The target is a YwbE family protein: MAGQNRNEISPGQEVDIVLKQDQRSGKTTRGTVKDILTKSPNHPHGIKVRLQDGQVGRVKQIINE

The starting antibody Fv, numbered sequentially along each chain, is: VH: QVQLVQSGAEVKKPGSSVKVSCKASGGNFGDTQTNWVRQAPGQGLEWMGGIVPVSGYTNYAQKFQGRVTITADKSTSTAYMELSSLRSEDTAVYYCARRLPLSPPNYEVEQVWGQGTTVTVSS VL: QSVLTQPPSASGTPGQRVTISCSGSSSTIGLGNVNWYQQLPGTAPKLLIYDNNERASGVPDRFSGSKSGTSASLAISGLQSEDEADYYCAANDVNTNTRVFGGGIKLTVL

Folding the sequences together gives this model.
């Protein structure tokens, strides 16, 4: 699954995240990673990040475009 | 207005290396990934890898792992792709591309491609 | 052999609707987002569709994208002679965290 391994994510990458308020709907929010908040090397629900605009959520997809 | 300008065409012998440059003008170089895609004559597009300049993070297609090195120089807004141990099958046009950051009010995606660099590998 | 499979060619007549396809897997088209590119002869590719169905900046609304299961489609309505080009689908492979392209399809406008 994309976004579950911390070593695949770095500041400056474009990602789709799921915000806490969107967990039921699965709606994604697109933005650029500023900070990686999850300390562990893996997380089953996705690595938590902060986007440059301040929004926080778990990575669902990494944009390699 | 963002532009990507690539280095000129190269003719190389088998076994040598080539380093193609991709200079960005306009926009913020560090905020988006630069990707490298090649196209052999009469063939399709093939992703080689990319780099995120702000962090230096790189990702490579498995096919090129060990032969390709992608780097970036933030001070000159230039990304580089170096391919080693060249063989005739590496003859292709090599493109760099960048996805521009989302910007209000439209948040429309725009992608910029360099003009391409022809690399010919022949003995 | 492309990771994503496209037929090698397609054709249509001016004014008609043409649909071109792209087949992948659960790890590519199923879970990932699909982009479509147009490449005119002698030029760099141009992004048409991103995120499965969103038009890139400046792309007319007669171009549309969709996906179902592990297959994606690009539809071109009101076909015009300038639409004659090569078209590529692309997606990330979420298992390898790499990007893959289809083999391309040459669209001929008759």
């Amino acid at each position: 699954m994309a976004g579950q391994n911390r070593n695949e994510i770095s500041p400056g990458q474009e990602v789709d995240i799921v915000l806490k308020q969107d967990q039921r709907s699965g709606k994604t929010t697109r933005g650029t990673v500023k900070d990686i908040l999850t300390k562990s090397p893996n997380h089953p629900h996705g690595i938590k990040v902060r986007l440059q605009d301040g929004q926080v959520g778990r990575v669902k997809q990494i944009i390699n475009e | 207005q963002v532009q990507l300008v690539q280095s000129g065409a190269e003719v190389k012998k088998p076994g040598s290396s080539v380093k193609v440059s991709c200079k960005a003008s306009g926009g913020n170089f560090g905020d988006t990934q630069t990707n490298w895609v090649r196209q052999a004559p009469g063939q399709g597009l093939e992703w080689m890898g990319g780099i995120v300049p702000v962090s230096g993070y790189t990702n490579y297609a498995q096919k090129f792992q060990g032969r390709v090195t992608i780097t970036a120089d933030k001070s000159t807004s230039t990304a580089y792709m170096e391919l080693s141990s060249l063989r005739s099958e590496d003859t292709a046009v090599y493109y760099c591309a960048r996805r521009l950051p989302l910007s209000p009010p439209n948040y429309e995606v725009e992608q910029v491609w360099g003009q391409g660099t022809t690399v010919t590998v022949s003995s | 052999q492309s990771v994503l499979t496209q037929p090698p060619s397609a054709s249509g007549t001016p004014g008609q609707r043409v649909t071109i396809s792209c087949s992948g897997s659960s790890s590519t088209i199923g879970l990932g987002n699909v982009n479509w590119y147009q490449q005119l002869p002698g030029t760099a590719p141009k992004l048409l569709i991103y995120d499965n169905n969103e038009r890139a900046s400046g792309v007319p609304d007669r171009f549309s994208g969709s996906k179902s299961g592990t297959s994606a489609s690009l539809a071109i309505s009101g076909l015009q002679s300038e639409d004659e080009a090569d078209y590529y689908c692309a997606a990330n492979d979420v298992n390898t965290n790499t990007r893959v392209f289809g083999g391309g399809i040459k669209l001929t406008v008759l």

All structures here are modeled, and every verdict on binding is a prediction drawn from them rather than a measurement.

## Step 1: Light Asn33

Aspartate in place of light Asn33 gives a large predicted loss, so the starting sequence remains the working design. The asparagine, in CDR-L1, only grazes target Asp16, Arg30 and Gln61, and the variant cannot be placed reliably on the target. Aspartate keeps the shape but adds a negative charge, so repulsion from target Asp16 may outweigh any attraction to Arg30.

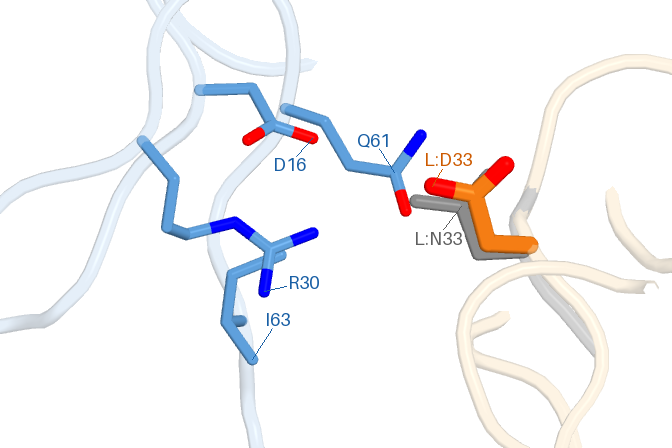
Aspartate (orange) in place of light Asn33 (gray), overlaid on the earlier pose, with target Asp16, Arg30, Gln61 and Ile63 in blue. Throughout, dashed lines are the polar contacts of just the one model drawn; the description keeps to bonds found in a majority of the models.

## Step 2: Heavy Tyr57 and light Asn92

With alanine in place of heavy Tyr57 and threonine in place of light Asn92, the variant badly underperforms in silico and is dropped. The CDR-H2 tyrosine lies against target Glu8, Ser10 and Gln13 and hydrogen-bonds to the Glu8 backbone. The CDR-L3 asparagine bonds to the backbone of target Ile62 and rests against Asn64. The variant has no dependable binding geometry, and either mutation could be responsible.

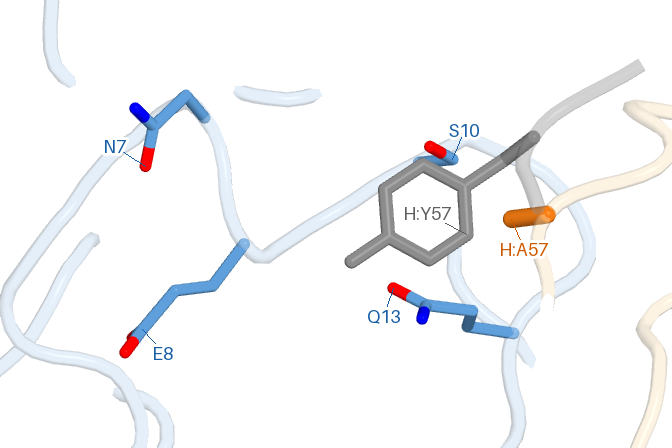
Alanine in place of heavy Tyr57, with target Asn7, Glu8, Ser10 and Gln13.

## Step 3: Heavy Asn59

Serine in place of heavy Asn59 brings a predicted loss and is not kept. This CDR-H2 asparagine merely brushes target Asn64, yet the serine variant's placement is uncertain. So faint a contact does not explain the result.

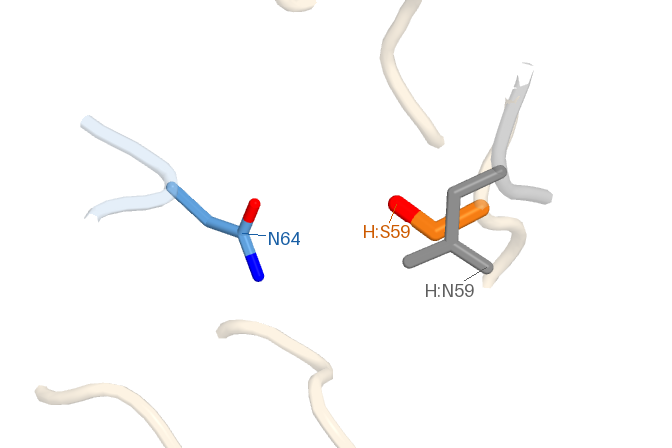
Serine in place of heavy Asn59, with target Asn64.

## Step 4: Light Leu31 and Val94

Glycine in place of light Leu31 and threonine in place of light Val94 yield a predicted gain, and both enter the working design. Glycine gives up leucine's contact with target Met1 but keeps the hydrogen bond from its own backbone to target Gln61. Threonine touches target Ala2, as valine does. A more flexible CDR-L1 might help, but the two mutations are not tested separately.

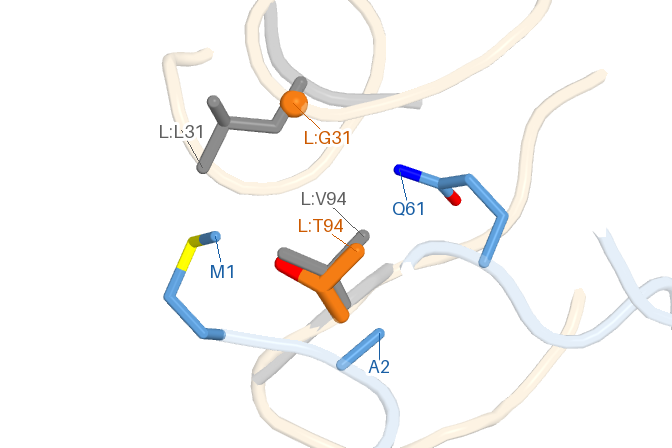
Glycine in place of light Leu31 and threonine in place of light Val94, with target Met1, Ala2 and Gln61.

## Step 5: Heavy Tyr107

Arginine in place of heavy Tyr107 outperforms the working design in silico and is carried forward. Neither residue at this CDR-H3 position makes lasting contact with the target, so the contacts leave the gain unexplained.

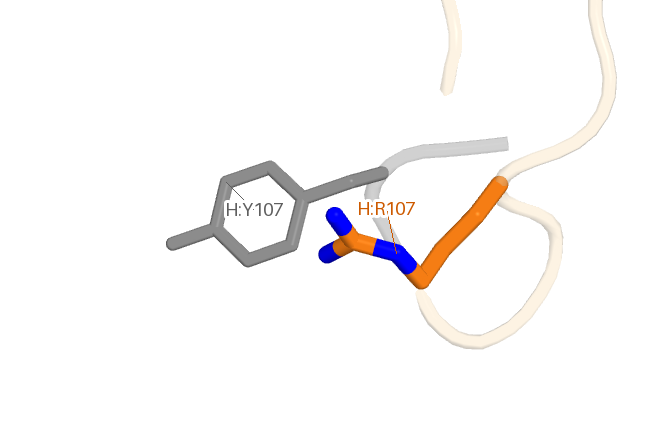
Arginine in place of heavy Tyr107, with no target residue near enough to draw.

## Step 6: Heavy Ser55

Arginine in place of heavy Ser55 causes a large predicted loss, and serine stays. From CDR-H2, the serine hydrogen-bonds to target Ser10 and the backbone of Pro11, whereas arginine only leans on Pro11. Light Arg99 gains a bond to the target Asn64 backbone, evidently too little to compensate. The site appears to need a short polar side chain that can bond at close range.

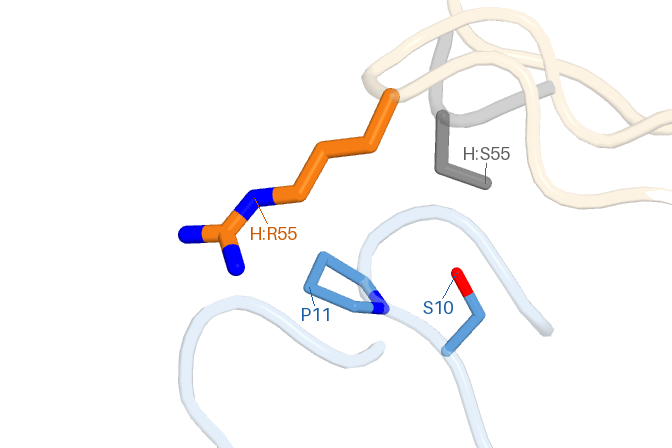
Arginine in place of heavy Ser55, with target Ser10 and Pro11.

## Step 7: Light Gly32 and Thr94

Serine in place of light Gly32, together with valine in place of light Thr94, produces a predicted gain. Both are kept, returning light position 94 to its starting residue. The contacts scarcely change: serine, like glycine, skims target Gln61, and valine still meets target Ala2. They offer no clear explanation, and neither mutation can take the credit alone.

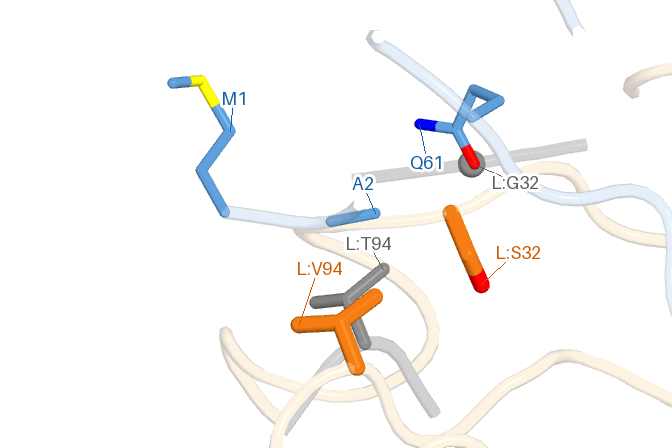
Serine in place of light Gly32 and valine in place of light Thr94, with target Met1, Ala2 and Gln61.

## Step 8: Heavy Arg99

Lysine in place of heavy Arg99 underperforms in silico and is set aside. This CDR-H3 arginine forms salt bridges with target Glu14 and Glu65 and lies against Ile63. Lysine bridges only to Glu14, though it still touches Glu65, and both residues sit near the like charge of target Arg30. Heavy Tyr57, light Gly31 and light Asn97 also lose contacts. Arginine's broad guanidinium group probably spans the two glutamates in a way that a single amine cannot.

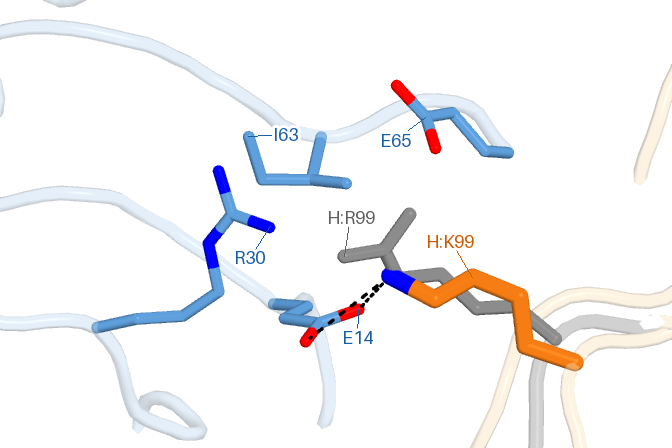
Lysine in place of heavy Arg99, with target Glu14, Arg30, Ile63 and Glu65.

## Step 9: Heavy Tyr57

For glycine in place of heavy Tyr57, the predicted loss is large, and the working design stands. The tyrosine covers target Glu8, Ser10 and Gln13 and here bonds to the Asn7 backbone. Glycine hardly reaches target Ser10, and heavy Ser55 loses its bond to that residue too. This single mutation suggests that the ring both supplies contact surface and steadies its neighbor.

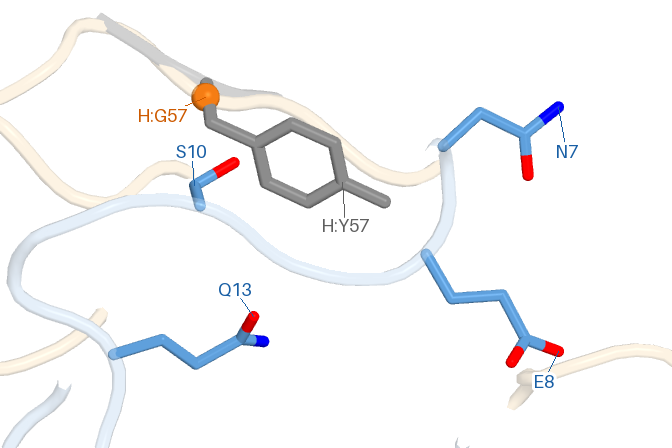
Glycine in place of heavy Tyr57, with target Asn7, Glu8, Ser10 and Gln13.

## Step 10: Heavy Gln111 and light Gly31

Lysine in place of heavy Gln111 and glutamine in place of light Gly31 lead to a predicted loss, so neither is kept. Heavy position 111 stays at the fringe of target Glu65. Light Gln31 bonds to the backbone of target Met1 instead of to Gln61, and heavy Arg99 no longer fits closely against target Glu14. That exchange of bonds may be unfavorable, but the lysine could also contribute.

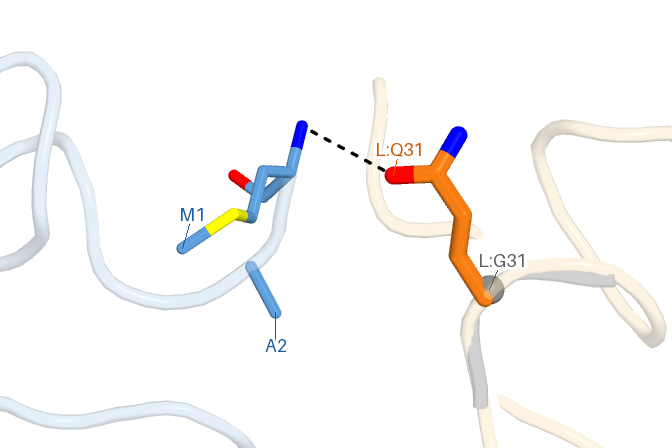
Glutamine in place of light Gly31, with target Met1 and Ala2.

## Step 11: Light Ser32 and Arg99

A variant with leucine in place of light Ser32 and threonine in place of light Arg99 underperforms by a wide margin in silico and is discarded. The serine has only a glancing contact with target Gln61, while the CDR-L3 arginine lies along target Asn64 and Glu65. No reliable arrangement emerges for the variant. Losing a long, positive side chain beside a glutamate is one plausible cause, and crowding by leucine is another.

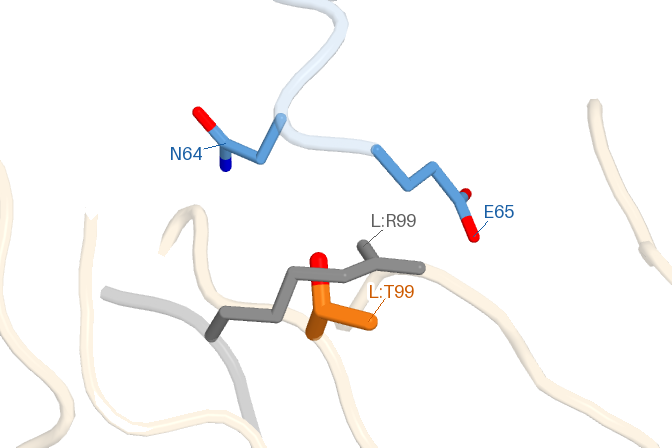
Threonine in place of light Arg99, with target Asn64 and Glu65.

## Step 12: Light Arg99

Lysine in place of light Arg99 results in a large predicted loss, so arginine remains. Close contact with target Asn64 and Glu65 becomes marginal. Heavy Tyr57 also loses its bond to the target Asn7 backbone, and heavy Arg99 its contact with target Ile63. Since lysine preserves the charge, arginine's reach and flat end seem to matter.

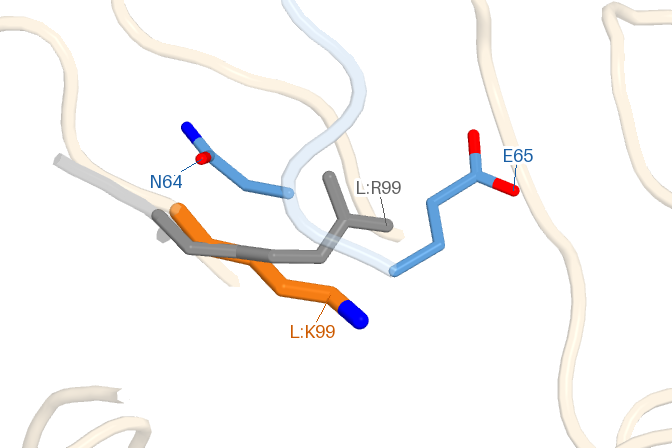
Lysine in place of light Arg99, with target Asn64 and Glu65.

## Step 13: Heavy Val52 and light Asn97

Histidine in place of heavy Val52 and glutamine in place of light Asn97 sharply underperform in silico and are left behind. Valine sits against target Gly12, whereas histidine bonds to target Thr32. Glutamine keeps asparagine's contact with target Glu8, but the bond to target Asn64 now comes from its backbone. Heavy Ser55, Tyr57 and Arg99 all lose contacts, suggesting that extra bulk at one or both sites disturbs the wider fit.

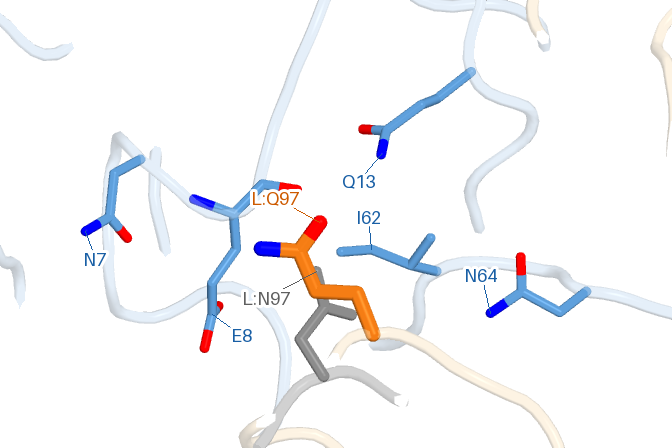
Glutamine in place of light Asn97, with target Asn7, Glu8, Gln13, Ile62 and Asn64.

## Step 14: Heavy Ser55 and light Gly31

Phenylalanine in place of heavy Ser55 and leucine in place of light Gly31 incur a large predicted loss and are not adopted. The serine bonds to target Ser10 and Pro11, and the glycine to target Gln61, but the variant's position is too uncertain to assign contacts. The starting design accommodates this leucine, so suspicion falls more on phenylalanine, which is bulky and has no hydroxyl, though this step does not isolate it.

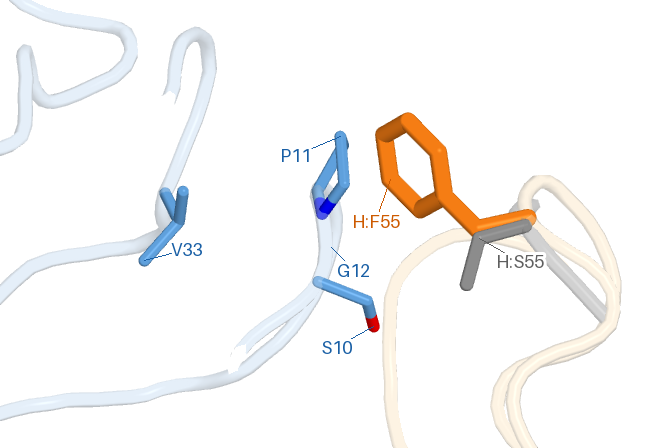
Phenylalanine in place of heavy Ser55, overlaid on the earlier pose, with target Ser10, Pro11, Gly12 and Val33.

## Step 15: Heavy Asn35

Threonine in place of heavy Asn35 gives a predicted gain and joins the working design. The CDR-H1 asparagine bonds to the backbone of target Asn64 and Glu65, and threonine keeps only the Glu65 bond. However, heavy Gln33 now bonds to the target Ile63 backbone and rests on Asn64. Heavy Leu102 also meets target Arg30, although heavy Arg99 fits less snugly against target Glu14. The shorter side chain may let nearby residues settle closer to the target.

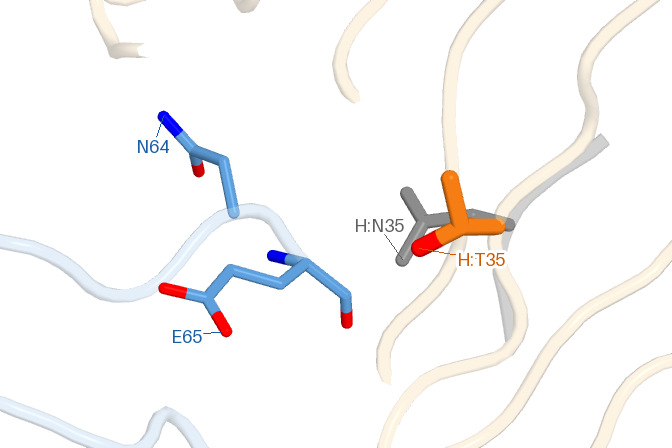
Threonine in place of heavy Asn35, with target Asn64 and Glu65.

## Step 16: Heavy Leu102

With histidine in place of heavy Leu102, the design underperforms in silico, and leucine is retained. This CDR-H3 leucine lies against target Arg30, while histidine finds no persistent contact. A nonpolar side chain probably suits arginine's hydrocarbon stem better than a polar ring does.

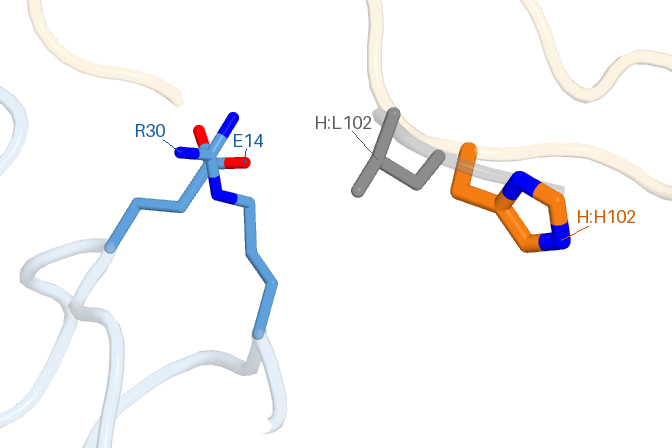
Histidine in place of heavy Leu102, with target Glu14 and Arg30.

## What the predictions favor

The best design is the working design from step 15: VH: QVQLVQSGAEVKKPGSSVKVSCKASGGNFGDTQTTWVRQAPGQGLEWMGGIVPVSGYTNYAQKFQGRVTITADKSTSTAYMELSSLRSEDTAVYYCARRLPLSPPNREVEQVWGQGTTVTVSS VL: QSVLTQPPSASGTPGQRVTISCSGSSSTIGGSNVNWYQQLPGTAPKLLIYDNNERASGVPDRFSGSKSGTSASLAISGLQSEDEADYYCAANDVNTNTRVFGGGIKLTVL

It differs from the start by heavy Thr35 and Arg107 and light Gly31 and Ser32. It far outperforms the start in silico, and its interface is modeled with confidence.

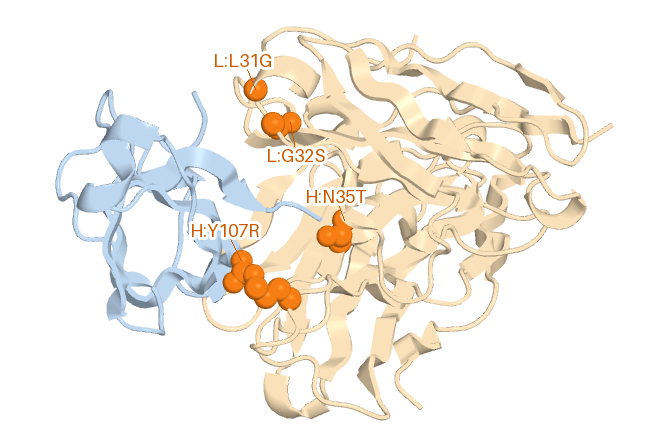
The final complex, with the target pale blue, the binder pale orange and side chains that differ from the start as orange spheres.

Around target residues 7 to 13, the predictions favor a closely fitted CDR-H2: an aromatic ring at heavy Tyr57, a small hydroxyl at heavy Ser55 and, less certainly, a compact nonpolar side chain at heavy Val52.

At the target's C-terminal end, they favor two arginines. Heavy Arg99 bridges target Glu14 and Glu65, and light Arg99 lies along target Asn64 and Glu65. Neutral polar residues supply hydrogen bonds to target residues 62 to 65: heavy Gln33 and Thr35, and light Asn35, Asn92 and Asn97. Target Arg30 is met by nonpolar heavy Leu102 and by a salt bridge from light Asp51, a position left untested. Small residues at light positions 31 and 32 also look preferable, though that evidence comes from paired mutations.

The predictions argue against lysine at either position 99, bulk at heavy position 55, removing the ring at heavy position 57, serine at heavy position 59, histidine at heavy position 102 and a negative charge at light position 33.